A protein surface that mixes greasy side chains with acidic ones poses a chemical problem: a binder must cover the nonpolar atoms without stranding charges or hydrogen-bonding groups away from water. Our example is a site formed by helices and strands of a YopX protein domain-containing protein, and our binder is a 90-residue minibinder. Nothing here is measured experimentally; all structures and binding effects are computational predictions.

The target sequence: MTADEEKLKYIDDLEIIGIGESIHLFIDGLNCLVRRVDLGHLCGYVELPIDYTGDYESIECHGCITYYGRDDEIFPTNGFYIGFDTAHYTDWNPWMTFTSVETYKDFGFVVTELVKIAKQVKAGIS

The starting binder: MKKLKPAFKMYLNPDEGDEDVDAYEVEVLIDPDNKEIYITIIPYPADDPDEPEVYEYTYDADIENLFEVLNEAIKEVKGDEDGVRFYKLK

Folding the sequences together gives this model.
Amino acid sequence: MTADEEKLKYIDDLEIIGIGESIHLFIDGLNCLVRRVDLGHLCGYVELPIDYTGDYESIECHGCITYYGRDDEIFPTNGFYIGFDTAHYTDWNPWMTFTSVETYKDFGFVVTELVKIAKQVKAGIS
Amino acid sequence: MKKLKPAFKMYLNPDEGDEDVDAYEVEVLIDPDNKEIYITIIPYPADDPDEPEVYEYTYDADIENLFEVLNEAIKEVKGDEDGVRFYKLK
């Protein structure tokens, strides 16, 4: 797929979730969030329930878990969230000046990764 | 000729303990000119590779109602106990 085709996917995906916007979702009873950051790429987040005892750094996902924290402004609850981003070297992003094989990671990709992360979080609840 | 805008494709897990389905493939297509949203859901069977059952839904809806109709379609095929639901936040 060409870089022009990836850009069109990004432009179409902005209608689903625009810059600075968030979509809250529940996945298997876990609070999750998809957010488009100011740079234009999507990030996904999953709340760690209070009874989670696993090692969140070992969770397998796109580019590994790169966020752990708390941010009352964007999250629907006061809990701690883990997250990943789609701004890795294999990801097409609107700010790239040279592209080759990078692919844009859209809303559906991020939800699919959140489903995988949620399953691993659930497994860490004794 | 109709110009459908592909929105996205995603994969959802089967309910806990359901060994007959490996995944649900969900595809969303949007036709903004006709105010229609098309949602296709395929329960991908664990051991039937030939022709999986395909559930196709057409909604008279604008993009601002996308998640409402998406939630409805997922509930119809997968059920409401799976807990996958979408809400838009500001």

Each variant is built on the running best and compared with it. Residues belong to the binder unless labelled as the target's.

We begin with Tyr11Arg+Leu66Met. Tyr11, in strand 1, rests on target Thr112 and hydrogen-bonds to it through the backbone; Leu66, in helix 1, meets target Ile16. The pair is predicted to make the binder bind no differently, so the start stays. Arg11 loses the packing but keeps the backbone bond, which needs no particular side chain, and the similarly greasy Met66 still covers target Ile16.

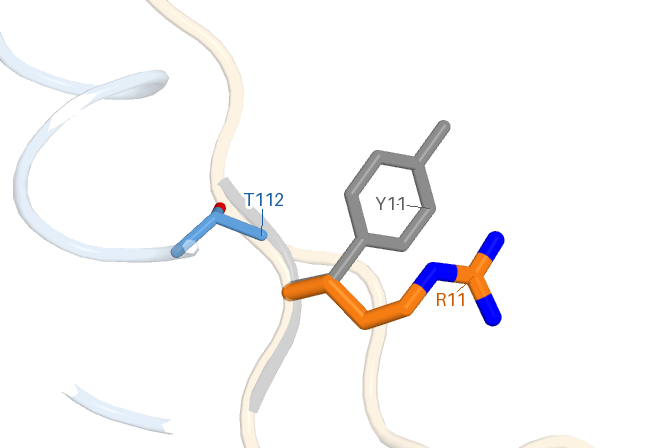
Tyr11Arg beside target Thr112, with the old side chain gray, the new one orange and target residues blue. Only one of the repeated predictions is pictured each time, with dashes for its possible hydrogen bonds; the text goes by what most predictions agree on, which may be fewer bonds.

Lys5Asn+Pro6Tyr+Ala7Leu alters strand 1, where the first two residues graze target Asp12 and Ala7 brushes target Asp13, Ile16 and Asp106. Predicted binding is essentially unchanged, and the swaps are set aside. Asn5 and Tyr6 make no lasting contact, Leu7 touches only lightly, and Ile63 leaves target Ile16. Probably little of value is exchanged.

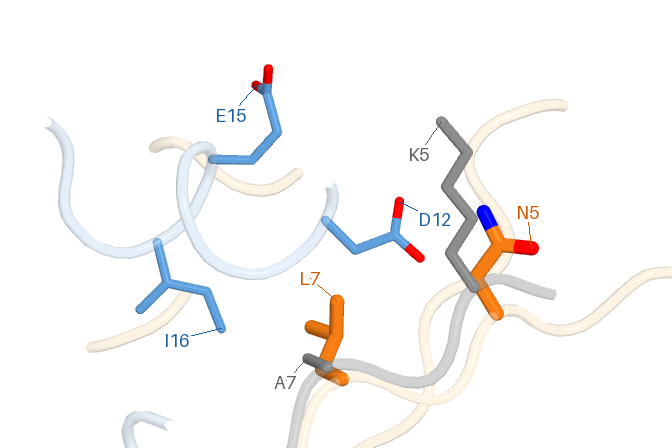
Ala7Leu and Lys5Asn with target Asp12, Glu15 and Ile16.

In Leu66Ile+Phe86His, Leu66 is the residue against target Ile16, while Phe86, in strand 5, lies on target Leu25, Phe107 and Val111. By the model's reckoning, this is a far weaker binder than the running best. No reliable pose emerges. A polar histidine plausibly suits that oily patch badly, though the branched Ile66 may contribute.

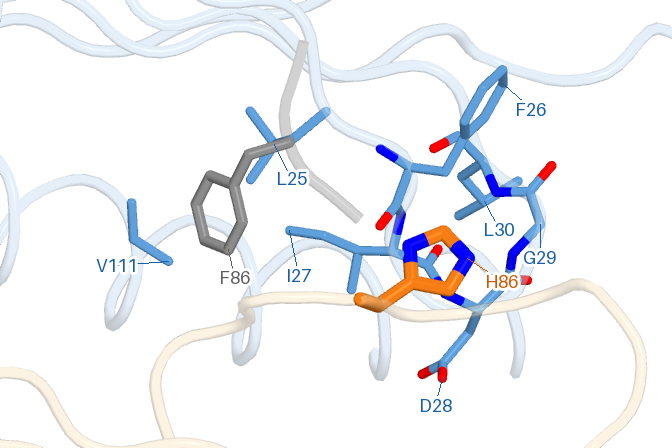
Phe86His overlaid on the earlier pose, with target residues including Leu25, Phe26, Ile27 and Val111.

Phe8Leu+Phe67Ala replaces two rings: Phe8 in strand 1 contacts target Ile16, Phe107 and Gly108, and Phe67 in helix 1 contacts target Ile23 and Phe107. The modelled complex becomes much less stable. Leu8 reaches only target Ile16, and Ala67 loses touch. Both rings leave target Phe107, so lost nonpolar burial is the likely cost.

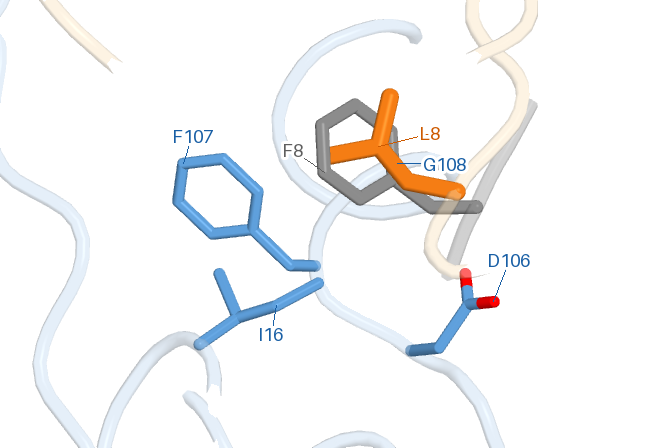
Phe8Leu with target Ile16, Asp106, Phe107 and Gly108.

Leu66Asn+Phe86Leu returns to the residues covering target Ile16 and the patch around target Leu25. Predicted affinity is diminished. Polar Asn66 disengages, and Leu86 keeps target Leu25 and Phe107 but misses target Val111. Tyr87 and Lys88 also lose packing, suggesting a looser fit along strand 5.

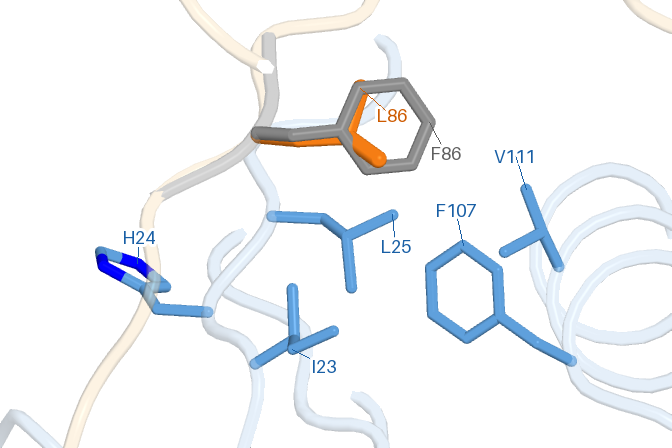
Phe86Leu with target Ile23, His24, Leu25, Phe107 and Val111.

Phe8Tyr+Phe86Leu changes two rings that share target Phe107. The model has this variant binding far worse. Tyr8 hydrogen-bonds to target Asp13 and packs near target Ile16 and Asp106, leaving target Phe107 and Gly108; Leu86 again misses target Val111. Lys88 gains a bond to the target backbone, but new hydrogen bonds apparently cannot repay the lost packing.

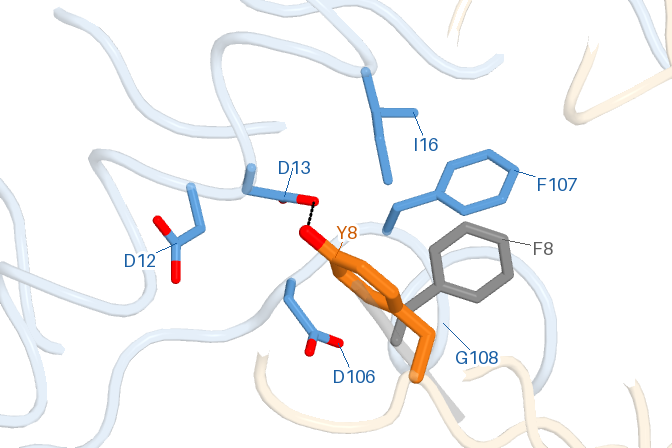
Phe8Tyr with target residues including Asp13, Ile16, Asp106 and Phe107.

Phe8Leu+Tyr11Asn takes the ring off target Ile16, Phe107 and Gly108, and another off target Thr112. Binding is predicted to be impaired. Leu8 holds only target Phe107, while Asn11 retains the backbone bond. Since arginine is tolerated at 11, suspicion falls on Leu8. The steeper fall with Phe8Leu+Phe67Ala hints that Phe67 matters too.

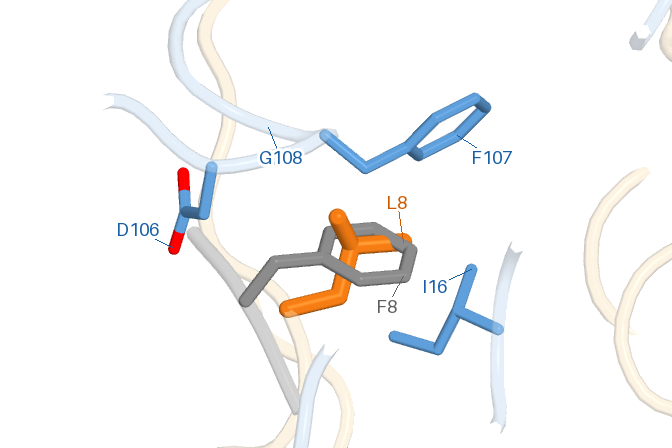
Phe8Leu with target Ile16, Asp106, Phe107 and Gly108.

Next is Ala7Leu+Lys78Arg. Ala7 only skims the surface near target Ile16, and Lys78, in helix 1, has no steady partner. The model rates this a stronger binder, and it becomes the running best. Leu7 settles on target Ile16 as Ile63 leaves it, Arg78 forms a salt bridge with target Asp28, and Phe86 adds target Ile23. Added burial and charge pairing could both help; neither is isolated, and Leu7 brings no gain in its earlier combination.

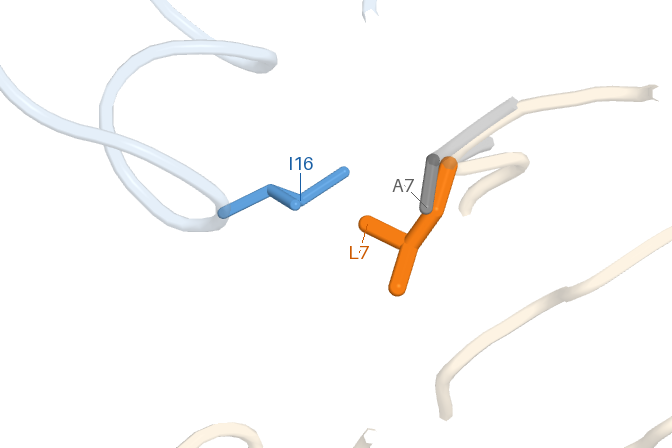
Ala7Leu beside target Ile16.

Phe8Met+Asn13Gln+Gly83Ile changes the ring on target Phe107 and two loop residues: Asn13 lies on target Val115, and Gly83 shares a backbone hydrogen bond with target Asp28. The computed complex is much less stable. The binder docks differently, with Met8 on target Ile27 and Val111 and both loop positions disengaged. Losing the ring may unseat it, as may crowding a glycine position.

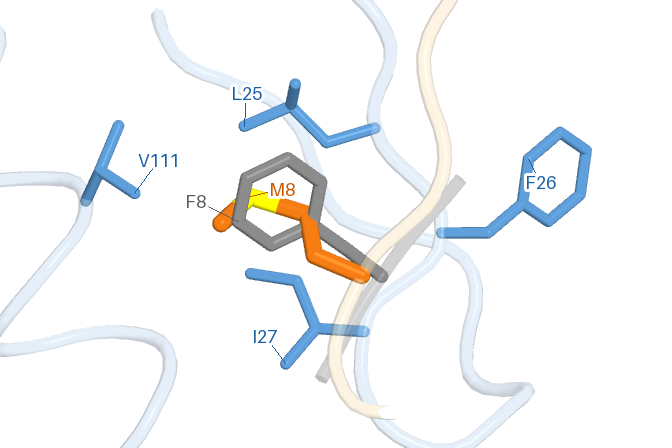
Phe8Met, with the old binder overlaid on the new pose, near target Leu25, Phe26, Ile27 and Val111.

In Lys9Arg+Asn13Ala, Lys9 of strand 1 lightly touches target Gly108 and Phe109, and Asn13 meets target Val115. Predicted affinity is roughly retained, and the running best stands. Arg9 makes the same faint contacts and Ala13 only grazes the valine, so both positions seem peripheral.

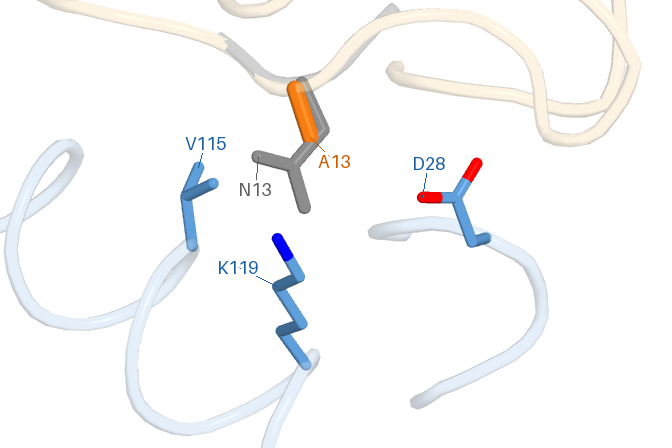
Asn13Ala with target Asp28, Val115 and Lys119.

Asp82Glu+Arg85Lys+Phe86Lys involves a loop residue without steady contacts, the strand 5 arginine whose backbone pairs with target Phe26, and the ring on target Ile23, Leu25, Phe107 and Val111. The swaps make predicted binding far worse. The model finds no convincing placement. The first two are conservative, so a charge on the nonpolar patch is the likeliest cause.

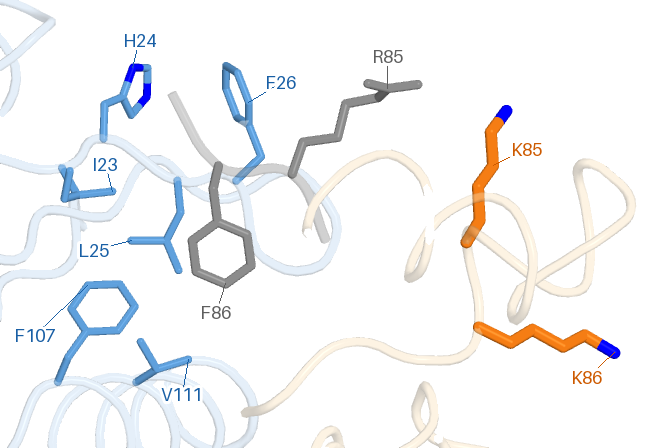
Phe86Lys and Arg85Lys overlaid on the earlier pose, with target residues including Ile23, Leu25, Phe26, Phe107 and Val111.

Consider Lys5Arg+Met10Phe+Asn13Ala. In the running best, Lys5 forms salt bridges with target Asp12 and Glu15, Met10 in strand 1 covers target Gly108 and Val111, and Asn13 meets target Val115. Modelled binding is about unchanged, and nothing is carried forward. Arg5 and Phe10 keep those partners, while Ala13 makes only faint contact. Phe8 slips off target Gly108 and Leu66 off target Ile16, perhaps offsetting any benefit from the larger ring.

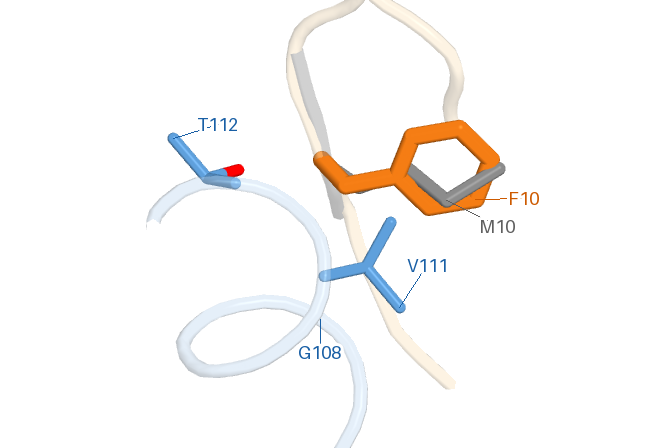
Met10Phe with target Gly108, Val111 and Thr112.

Phe8Arg+Lys88Tyr+Leu89Met alters the ring on target Phe107, the strand 5 lysine paired with target Glu21, and the loop leucine against target Ser22 and His24. The model reckons this a much weaker binder. Its pose is too uncertain to read. Putting a charge among nonpolar residues and removing a salt bridge could each be responsible.

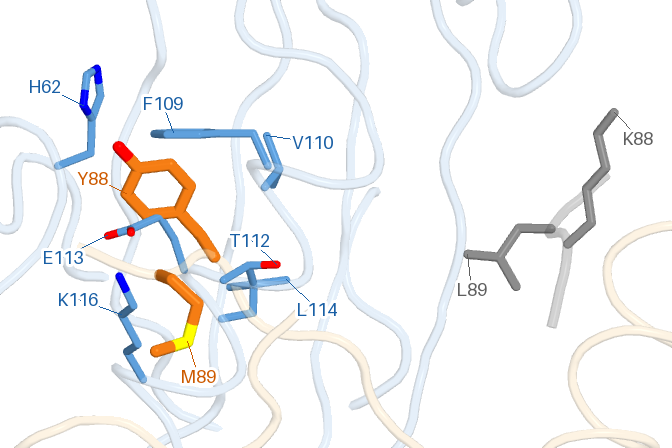
Lys88Tyr and Leu89Met overlaid on the earlier pose, with target residues including His62, Phe109, Glu113 and Lys116.

In Ile63Thr+Leu66Tyr+Arg85Gln, loop residue Ile63 touches target Glu15, Leu66 covers target Ile16, and Arg85 bonds to the backbone of target Phe26. The predicted complex is less stable. Gln85 preserves its bond, but Thr63 disengages, Tyr66 scarcely meets target Ile16, and Phe86 and Lys88 leave target Ile23. Poorer packing is the probable explanation.

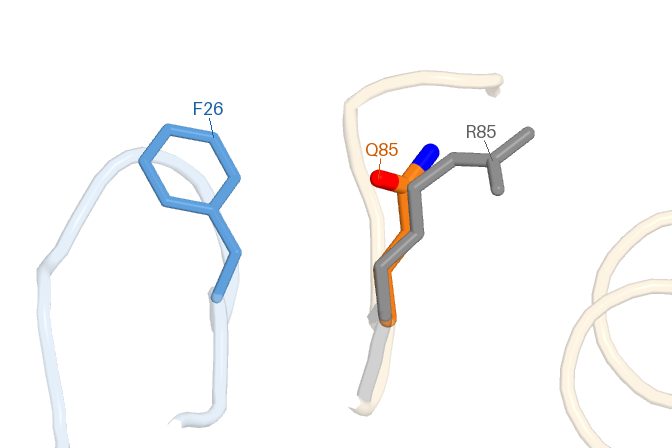
Arg85Gln beside target Phe26.

Glu16Pro+Pro32Lys+Tyr87Thr changes two loops and strand 5. Glu16 grazes target Lys122, Pro32 has no steady contact, and Tyr87 lies on target His24 and Phe26, backbone-bonded to the histidine. Predicted affinity improves, giving a new running best. Pro16 rests against target Asp28, Lys32 forms a salt bridge with target Glu15, and Thr87 keeps the backbone bond without the ring's packing. Removing a negative charge and adding a positive one plausibly suits this acidic rim, although no swap can be credited alone.

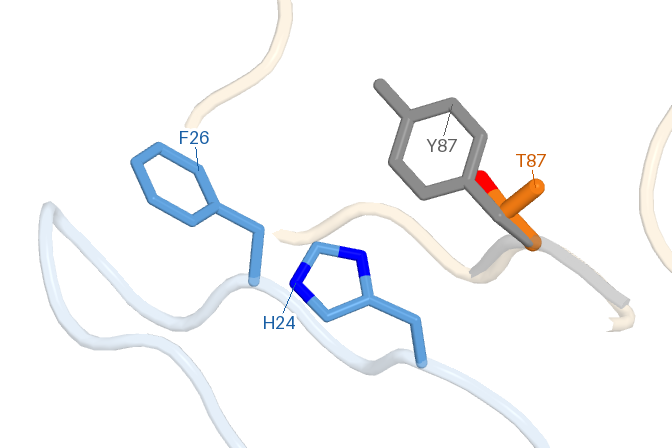
Tyr87Thr with target His24 and Phe26.

Phe8Val+Arg85Gln+Phe86Tyr changes two rings on target Phe107 and the residue paired with target Phe26. Together they are expected to make binding far worse. No trustworthy pose results. Valine is probably too short, and tyrosine's hydroxyl may be unwelcome on the nonpolar patch.

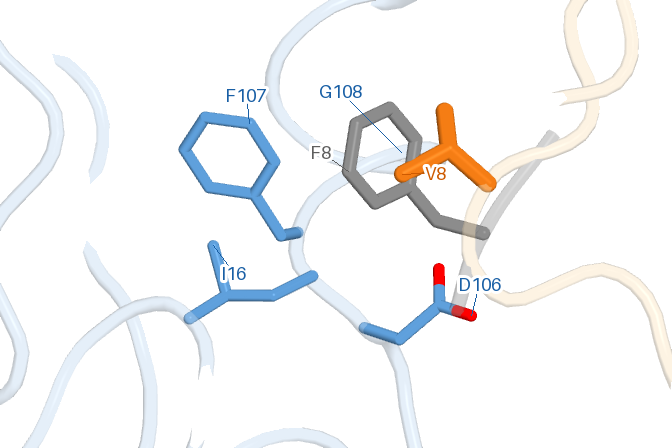
Phe8Val with target Ile16, Asp106, Phe107 and Gly108.

In Phe67Leu+Phe86Tyr+Lys90Phe, both original rings contact target Ile23 and Phe107, while terminal Lys90 brushes target Glu21. Predicted binding is severely impaired. The pose shifts: Leu67 moves to target Gly108, Tyr86 loses contact, Phe90 only skims target Ile23 and His24, and Leu7, Pro16 and Arg78 lose their partners. Disturbing the aromatic cluster seems to dislodge its surroundings too.

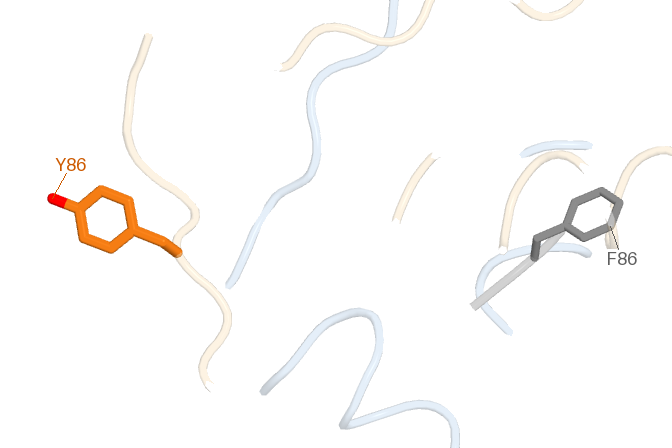
Phe86Tyr, with the old binder overlaid on the new pose and no target residue near enough to draw.

The overall best carries Ala7Leu+Glu16Pro+Pro32Lys+Lys78Arg+Tyr87Thr. It has a confidently modelled interface and is predicted to bind better than the start.

Its sequence: MKKLKPLFKMYLNPDPGDEDVDAYEVEVLIDKDNKEIYITIIPYPADDPDEPEVYEYTYDADIENLFEVLNEAIKEVRGDEDGVRFTKLK

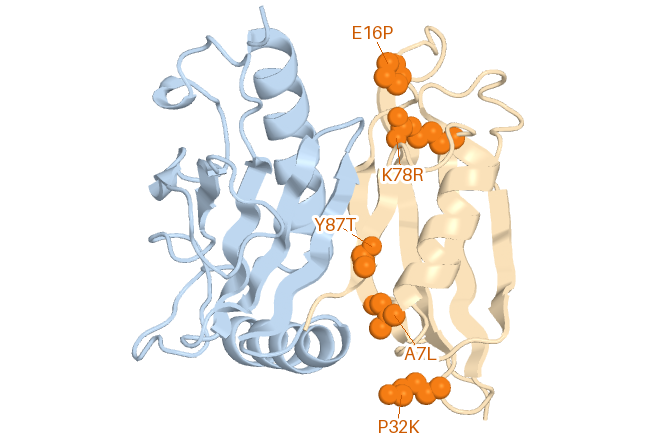
The final complex, with the target pale blue, the binder pale orange and side chains that differ from the start as orange spheres.

What does this target want? The predictions favor phenylalanines at 8, 67 and 86, gathered around target Phe107 and its nonpolar neighbors. Every variant replacing one fares worse, although none changes one alone. Around them, the models favor leucine at 7 and leucine or methionine at 66 for target Ile16, and methionine or phenylalanine at 10 for target Val111.

Positions 83, 85, 87 and 89 pair with the target's backbone, and 11 also bonds through its own backbone; side chains at 11 and 87 appear flexible in identity. At the rim, the predictions favor positive charges: Lys5 and Lys32 facing target Asp12 or Glu15, Arg78 facing target Asp28, and Lys88 facing target Glu21. Asp80 remains close to the like-charged target Asp28, an untested liability. Above all, the predictions argue against shrinking the central rings or putting hydroxyls, polar rings or charges in their place.